The starting design is a nanobody that sits against a strand and neighbouring loops of its target, the Bacteroidota UPF0102 protein DEP77_04100.

Starting nanobody: QVQLVESGGGLVQAGGSLRLSCAASGFTSSIYIMYWYRQAPGKEREWVAAINYGTGKAEYADSVKGRFTISRDNAKNTVYLQMNSLKPEDTAVYYCYVPLSGEYWGQGTQVTVSA

Target: MSKSNSKSETGKFGEDEAALFLVNKGYEILHRNWRCGKDELDIVALHDEILVVVEVKTRTGTAFGMPWESVDDRKQQAIERAALTYLEAFAIDRDLRFDIVSIIVSPDKDVWIDHIENAFVP

Co-folded model of the target and the binder:
């Protein structure tokens, strides 16, 4: 699909910025881009003894006017399945939390970051 | 519970000015960006301005650049929208918005600009 290729220019940068942002907030990054079948977890981290699964959304600065869209139900279910598999695969006995880190890269390359804790509840 | 309370709306002549306030209270999570949106009758809600809490930097919709200024009171969780050179097309209910869990919107404040 050609649309996914057009967004990869900023997506890698956005995931790097999100990871750095979380580390600076005291999160311990466990995995990035962890795959479970066809599903993928963008960032898996530990914070305050909670396993935090973070979906990263990156947009360019011209998208400031676009409202933030929640993760749809199908995507939420896929993330939840992958997260439960992750817990079992690494023998982790922790509560799960699902966050969104939203990144806008402005035309002058300023990075605007929003961290939405507990963005959805499975 | 996070509450967002807008104030400062009213009736003003074209070319006039208004200053809106958005007071945020009751939140336990950090606010990183606060947004102003507006909704005219029969239209969808549209973005107006945003302010980065960490840097104080602002962004504006093209339709309001040079006329509106968003700012923040560092000592309070209050954001202001100074609206100058108002036009009839600025008539709308203005909302502040914080993208936290649960999508926190204020109840809105009406701005009416007469010709």
């Amino acid at each position: 699909m050609s649309k996914s290729n057009s967004k990869s220019e900023t997506g890698k940068f956005g995931e790097d910025e999100a990871a750095l942002f979380l580390v600076n907030k005291g999160y311990e990054i466990l995995h990035r881009n962890w795959r479970c079948g066809k599903d993928e977890l963008d960032i898996v981290a530990l914070h305050d003894e909670i396993l935090v699964v973070v979906e990263v959304k990156t947009r360019t600065g011209t998208a400031f006017g676009m409202p933030w869209e929640s993760v749809d139900d199908r995507k939420q279910q896929a993330i939840e399945r992958a997260a439960l598999t992750y817990l079992e695969a690494f023998a982790i006995d922790r509560d799960l939390r699902f966050d969104i880190v939203s990144i806008i890269v402005s035309p002058d390359k300023d990075v605007w970051i929003d961290h939405i804790e507990n963005a959805f509840v499975p | 519970q996070v509450q967002l309370v807008e104030s400062g709306g009213g009736l003003v002549q074209a070319g006039g000015s208004l200053r809106l306030s958005c007071a945020a209270s009751g939140f336990t999570s950090s606010i990183y960006i606060m947004y102003w949106y507006r909704q005219a009758p029969g239209k969808e809600r549209e973005w107006v301005a945003a302010i980065n809490y960490g840097t104080g930097k602002a962004e504006y919709a093209d339709s309001v650049k040079g006329r509106f200024t968003i700012s923040r009171d560092n000592a309070k969780n209050t954001v202001y929208l100074q609206m100058n050179s108002l036009k009839p097309e600025d008539t709308a209910v203005y909302y502040c918005y914080v993208p936290l869990s649960g999508e926190y919107w204020g109840q809105g404040t009406q701005v009416t600009v007469s010709a």

All structures and effects of sequence changes here are computed, not measured. Numbering is sequential along each chain and follows no antibody scheme.

Binder Ile33, Asn52 and Glu59 surround target Trp112, while binder Trp47, Ala50 and Glu59 meet the loop at target Phe64. Binder Tyr32, Ile33 and Pro99 lie against target Asp114, and binder Tyr35 hydrogen-bonds to target Trp68. Each step alters the baseline, the best design so far, and its substitutions carry forward only if they improve on it.

In CDR2, binder Lys57 forms a salt bridge with target Asp110, and Glu59 rests on target Phe64 and Trp112. Does K57G+E59P make the binder stick better?

Prediction: No, it makes binding worse. No reliable pose emerges. Both charges are removed, and glycine and proline may also unsettle the backbone.

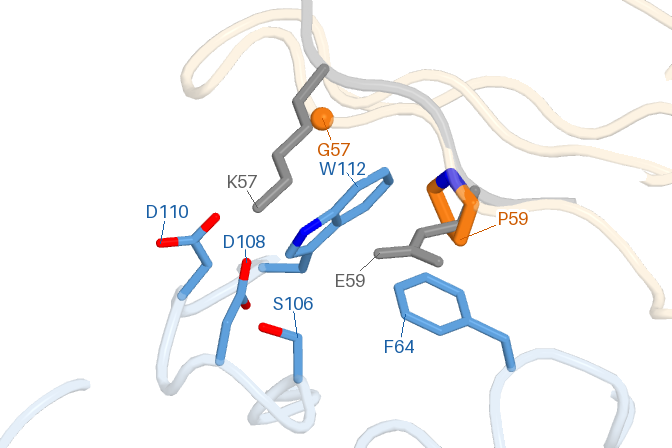
K57G+E59P overlaid on the baseline pose near target Phe64, Asp110 and Trp112, with old side chains gray, new ones orange and target residues blue. The close-ups each come from a single predicted structure, whose polar contacts are dashed; the discussion ignores those that don't recur across predictions.

Binder Ile33 in CDR1 contacts target Trp112 and Asp114, while Leu100 in CDR3 grazes target Ile116. Is I33A+L100H enhancing, neutral or detrimental for affinity?

Prediction: Strongly detrimental. The variant cannot be placed with confidence. Alanine is probably too short to cover the target tryptophan.

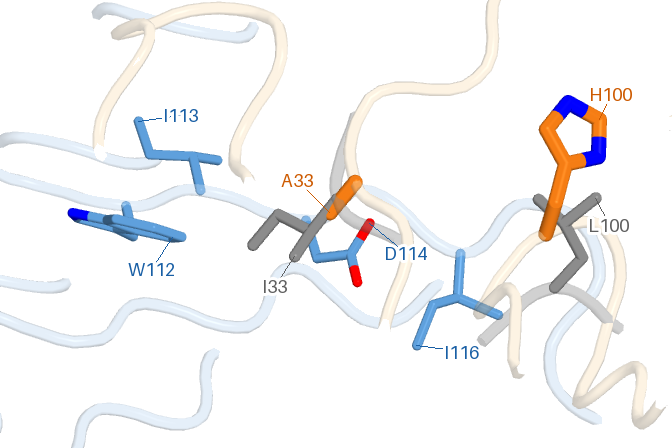
I33A+L100H overlaid on the baseline pose near target Trp112, Asp114 and Ile116.

Binder Tyr32 touches target Phe21, Asp114 and His115 and hydrogen-bonds to target Lys25; binder Glu59 meets target Phe64 and Trp112. Does Y32N+E59W weaken binding?

Prediction: Yes, greatly. The pose is uncertain, but asparagine may give up the ring's packing, and tryptophan may crowd the target's aromatics.

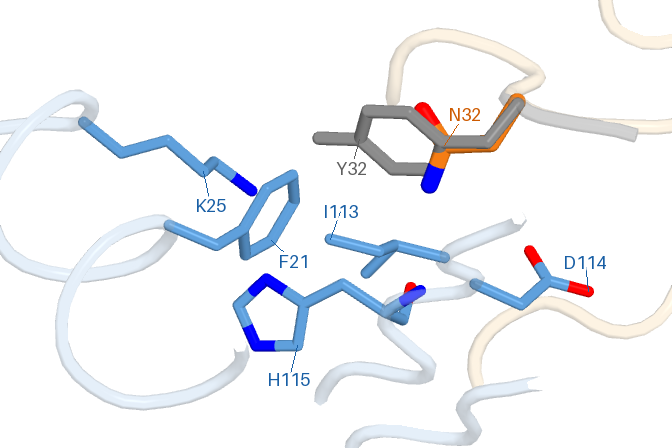
Y32N overlaid on the baseline pose near target Phe21, Lys25 and His115.

Binder Thr55 in CDR2 has no stable contact, and Pro99 in CDR3 touches target Trp68 and Asp114. What does T55S+P99I do to binding strength?

Prediction: It increases, and this becomes the baseline. Ile99 extends the packing to target Ile116. Binder Ser55 and Asn52 hydrogen-bond to target Asp110, Asn52 also to the target Val111 backbone, and binder Tyr35 to target Asp114. These gains apparently outweigh losing the binder's Lys57 salt bridge and Tyr32's contacts with target Lys25 and His115.

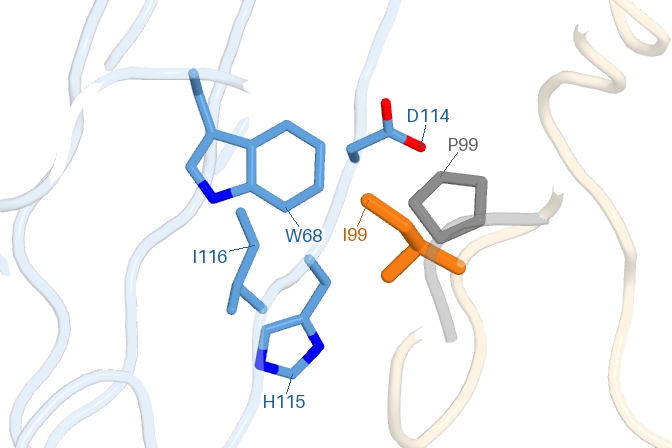
P99I near target Trp68, Asp114 and Ile116, with the old binder overlaid on the new pose.

In CDR1, binder Ile31 lacks a lasting contact, and Tyr35 hydrogen-bonds to target Asp114. Does I31N+Y35R tighten the binder's hold?

Prediction: Yes, binding improves, and both substitutions are kept. Arg35 forms a salt bridge with target Asp114 and a hydrogen bond to the target Phe64 backbone. Asn31 brushes target Phe21, which binder Tyr32 releases. The new charge pair is a plausible cause, though it is not tested alone.

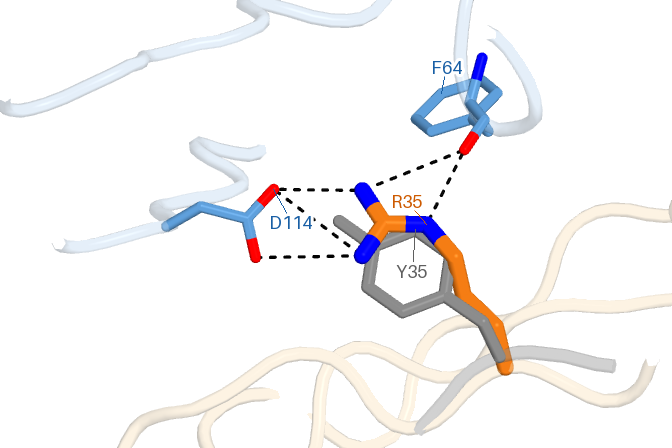
Y35R with target Phe64 and Asp114.

Binder Ser55 hydrogen-bonds to target Asp110, and Ile99 lies against target Asp114 and Ile116. How would you classify the effect of S55H+I99T on affinity?

Prediction: Strongly detrimental. His55 bonds to the target Val111 backbone instead, Thr99 keeps only target Ile116, and binder Asn52 loses its bond to target Asp110. Binder Lys57 pairs with that aspartate and Tyr97 reaches target Pro67, apparently without compensating.

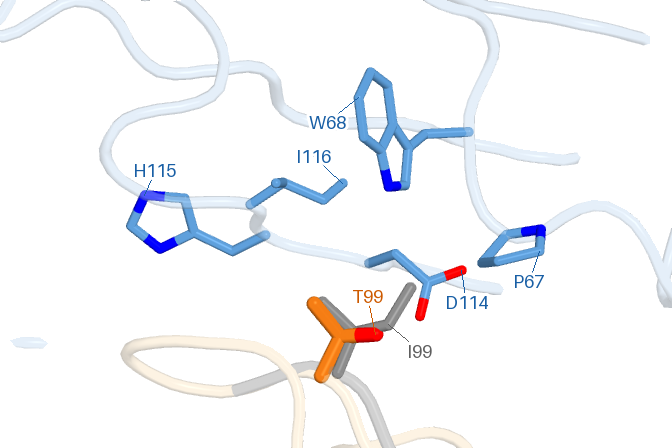
I99T with target Pro67, Asp114 and Ile116.

Binder Ser55 bonds to target Asp110, while Lys57 touches it and forms a salt bridge with target Asp108. Does S55T+K57L weaken binding?

Prediction: Yes, severely. No dependable pose results. Leucine probably suits this acidic patch poorly, and threonine may not reproduce serine's bond.

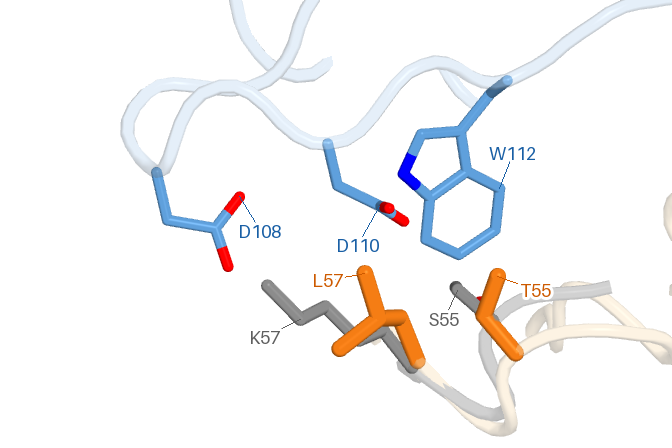
S55T+K57L overlaid on the baseline pose near target Asp108 and Asp110.

Neither binder Tyr32 nor Gly54 in CDR2 holds a consistent target contact in this baseline. What is the impact of Y32F+G54H on binding strength?

Prediction: It increases, giving a new baseline. Phe32 just grazes target Ile113, His54 has no stable partner, and binder Ile33 gains contact with target Asp114. These small shifts do not clearly explain the gain.

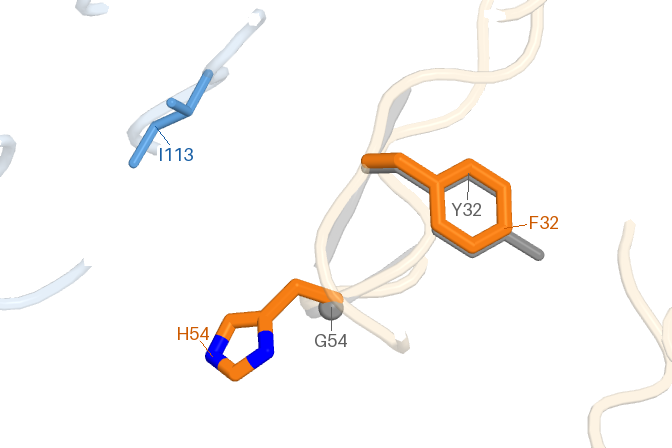
Y32F+G54H with target Ile113.

In CDR2, binder Ala50 sits against target Trp112, which Ile51 only skims. Does A50G+I51M help the binder stick?

Prediction: No, binding is much worse. The placement is unresolved. Glycine removes a methyl group from beside the tryptophan, and either substitution could loosen CDR2.

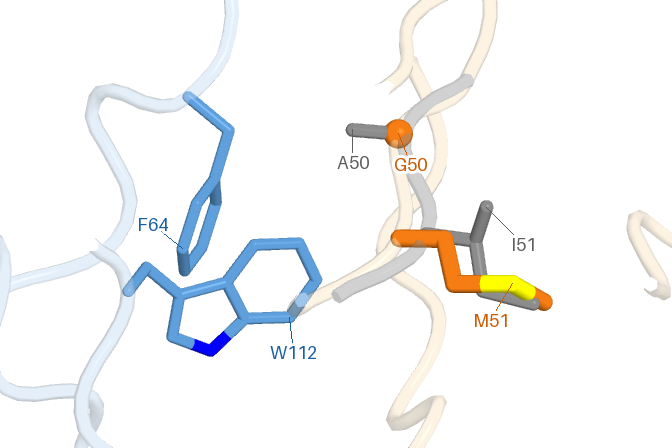
A50G+I51M overlaid on the baseline pose near target Phe64 and Trp112.

Binder Asn52 touches target Trp112 and bonds to target Asp110 and the Val111 backbone; binder Ile99 contacts target Asp114 and Ile116. Is N52T+I99M enhancing, neutral or detrimental?

Prediction: Highly detrimental. There is no trustworthy pose. Threonine probably cannot reproduce the amide's hydrogen bonds, and flexible methionine may fit less snugly than isoleucine.

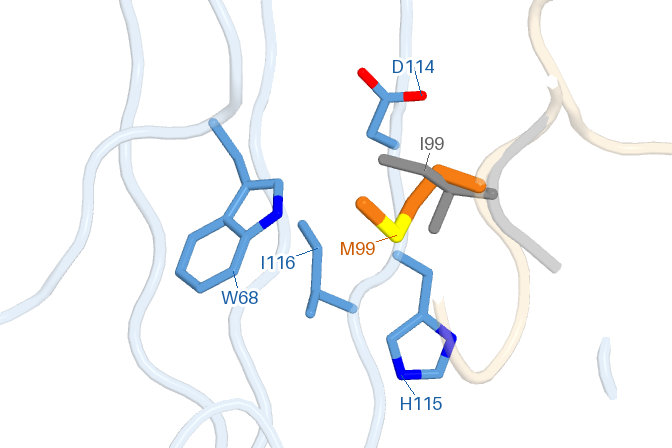
I99M overlaid on the baseline pose near target Asp114 and Ile116.

Binder Ile33 covers target Trp112, Ile113 and Asp114, while Arg35 engages target Asp114 and the Phe64 backbone. Does I33Y+R35W weaken binding?

Prediction: Yes, sharply. The variant finds no convincing position. The salt bridge is no longer possible, and the bulky rings may overfill the interface.

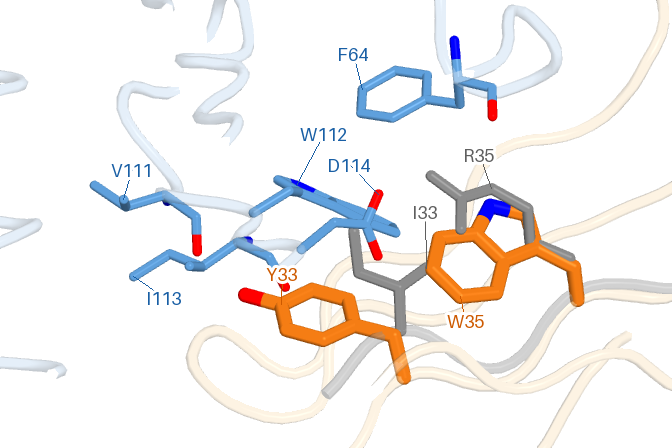
I33Y+R35W overlaid on the baseline pose near target Phe64, Trp112 and Asp114.

Binder Asn31 rests on target Phe21, and Ile99 on target Asp114 and Ile116. How does N31L+I99G affect binding strength?

Prediction: It falls steeply. Leu31 still meets target Phe21, while Gly99 trades side-chain packing for a backbone hydrogen bond with target His115. New contacts elsewhere with target Pro67 and Trp68 seem a poor replacement for that packing.

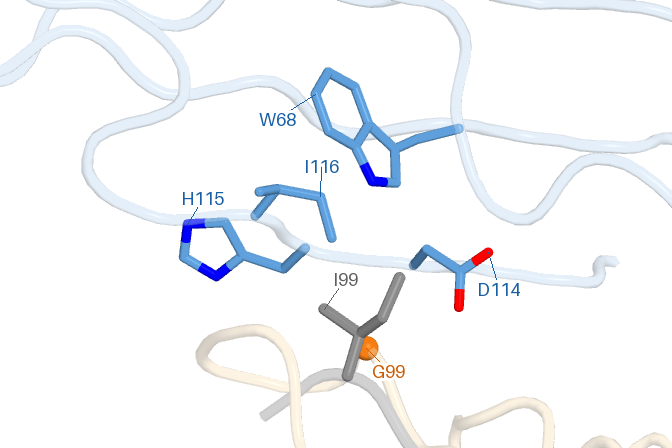
I99G with target Asp114, His115 and Ile116.

Binder Ile33 spans target Trp112 to Asp114, and Lys57 pairs with target Asp108. Would I33F+K57N make the binder stick better?

Prediction: No, it makes binding far worse. Phe33 touches the same residues, and Asn57 hydrogen-bonds to target Asp110. The salt bridge disappears, as does binder Tyr37's bond to the target Gly65 backbone. Lost charge and added bulk may both matter.

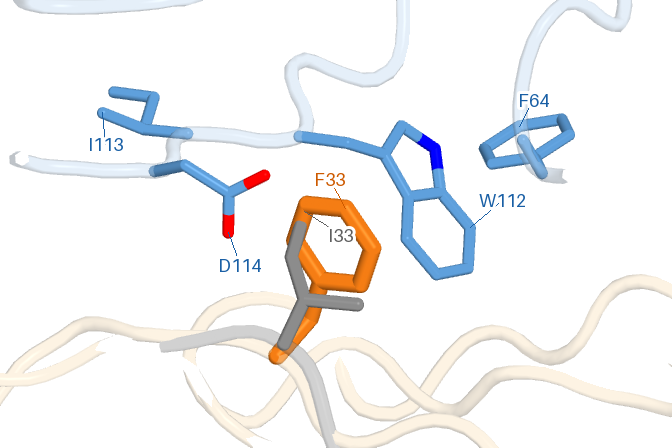
I33F with target Phe64, Trp112, Ile113 and Asp114.

Binder Phe32 lightly touches target Ile113, and Ser55 bonds to target Asp110. Does F32L+S55D count as enhancing, neutral or detrimental?

Prediction: Strongly detrimental. Neither new residue holds a contact. Binder Asn52 loses its bond to target Asp110, Ile33 leaves target Asp114, and Lys57 moves its salt bridge from target Asp108 to Asp110. Repulsion between the new aspartate and the acidic patch may contribute.

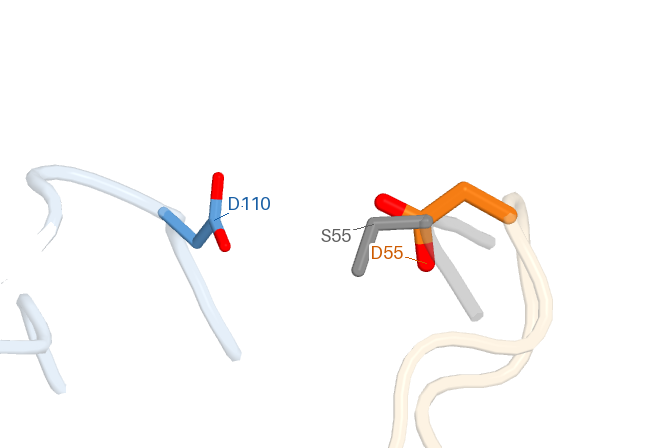
S55D with target Asp110.

Binder Asn31 contacts target Phe21, while Ile99 meets target Asp114 and Ile116. Does N31I+I99N weaken binding?

Prediction: Yes, by a lot. Ile31 leaves target Phe21 to binder Phe32, Asn99 touches target Trp68 and Ile116, and binder Leu100 gains a backbone bond with target Glu117. A polar amide probably suits those hydrophobic neighbours less well than isoleucine.

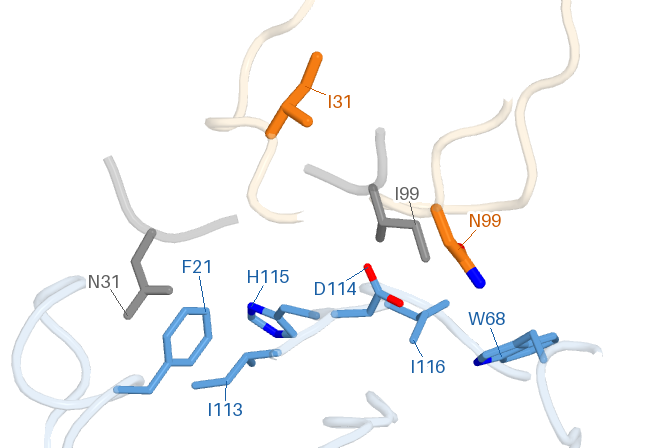
N31I+I99N with target Phe21, Trp68 and Ile116.

Binder Ile33 lies along target Trp112 to Asp114, and Lys57 forms its salt bridge with target Asp108. What does I33V+K57Y do to binding strength?

Prediction: It decreases greatly. Val33 reaches only target Trp112, and Tyr57 leans on target Asp110 without a charge pair. Added packing on target Pro67 apparently cannot offset these losses.

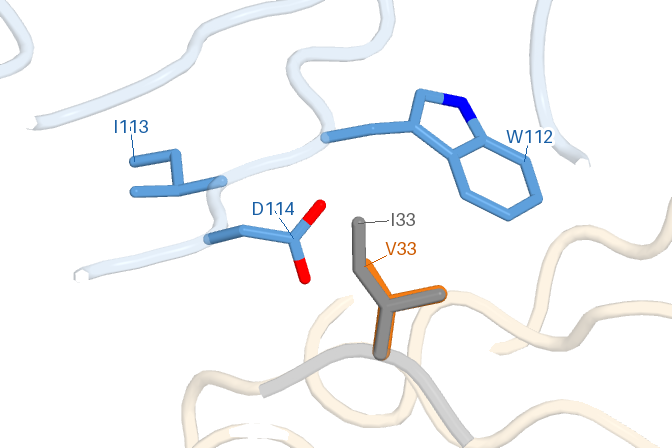
I33V with target Trp112, Ile113 and Asp114.

Binder Phe32 skims target Ile113, and Ile99 sits on target Asp114 and Ile116. Does F32Y+I99F improve the binder's grip?

Prediction: No, binding is far worse. The pose is unreliable. Phenylalanine may be too large at position 99, and restoring Tyr32 reverses part of an earlier favorable step.

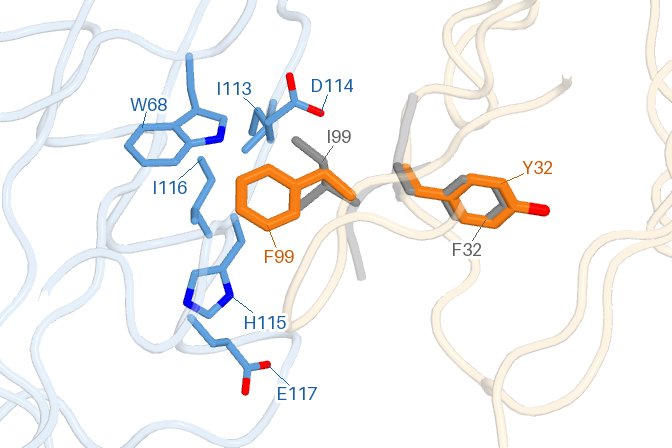
F32Y+I99F overlaid on the baseline pose near target Trp68, Ile113 and Ile116.

Binder Arg35 links target Asp114 and the Phe64 backbone, and Ala50 touches target Trp112. How would you classify R35P+A50W for affinity?

Prediction: Severely detrimental. No clear binding arrangement appears. Proline removes the charge and may distort the binder's strand, while tryptophan probably lacks room.

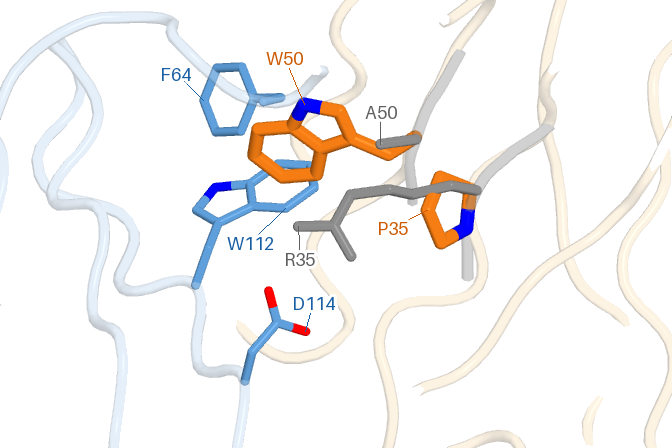
R35P+A50W overlaid on the baseline pose near target Phe64, Trp112 and Asp114.

Binder Ile33 covers target Trp112 to Asp114, and Leu100 brushes target His115 and Glu117. Does I33R+L100H weaken binding?

Prediction: Yes, drastically. The new contacts cannot be assigned confidently. Despite the nearby target Asp114, a long, charged arginine may fit badly where isoleucine packs, especially beside binder Arg35.

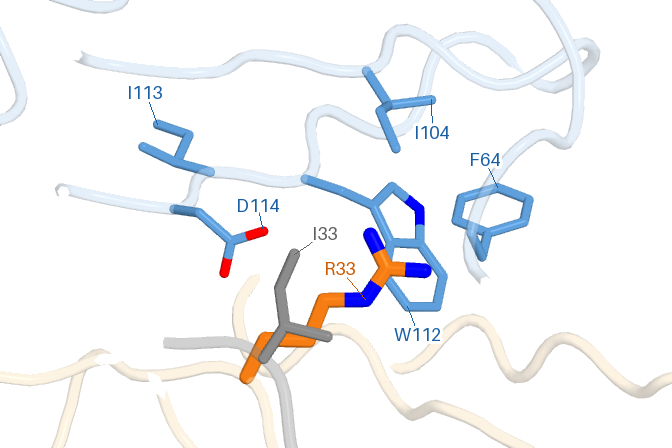
I33R overlaid on the baseline pose near target Trp112, Ile113 and Asp114.

The best design overall carries I31N+Y32F+Y35R+G54H+T55S+P99I. It is predicted to bind far better than the start, with a confidently modelled interface.

Final nanobody: QVQLVESGGGLVQAGGSLRLSCAASGFTSSNFIMRWYRQAPGKEREWVAAINYHSGKAEYADSVKGRFTISRDNAKNTVYLQMNSLKPEDTAVYYCYVILSGEYWGQGTQVTVSA

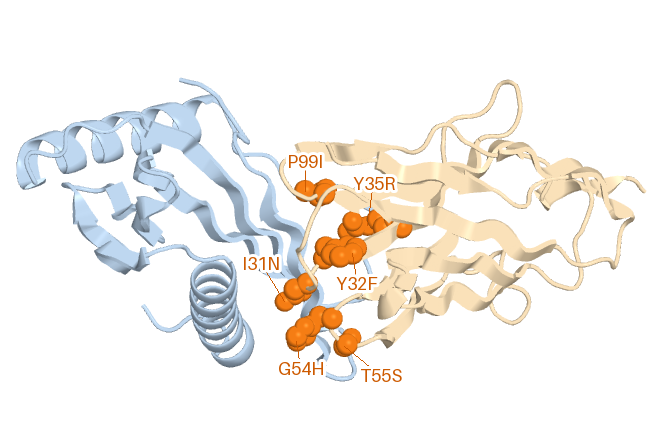
The final complex, with the target pale blue, the binder pale orange and side chains that differ from the start as orange spheres.

What does this target want from a binder? Substitutions come in pairs throughout, so preferences at single positions are inferences.

The predictions favor closely fitted hydrophobic side chains along the target strand from Trp112 to Ile116: isoleucine at binder positions 33 and 99, and a small alanine at 50. They also favor partners for the target's acids, with binder Arg35 facing target Asp114, binder Lys57 facing target Asp108, and binder Asn52 and Ser55 hydrogen-bonding to target Asp110. Around this core, binder Tyr37, Trp47 and Glu59 hold the target loop at Phe64 and Gly65, and binder Asn31 meets target Phe21. Binder Phe32 and His54 are favored together, for no evident structural reason.

The predictions argue against making binder positions 33 and 99 smaller, bulkier or polar, replacing alanine at 50 with glycine or tryptophan, removing the positive charge at 35 or 57, and putting a larger or acidic residue at 55. Extra contacts with target Pro67 or Trp68 do not rescue predicted binding when the core is disturbed.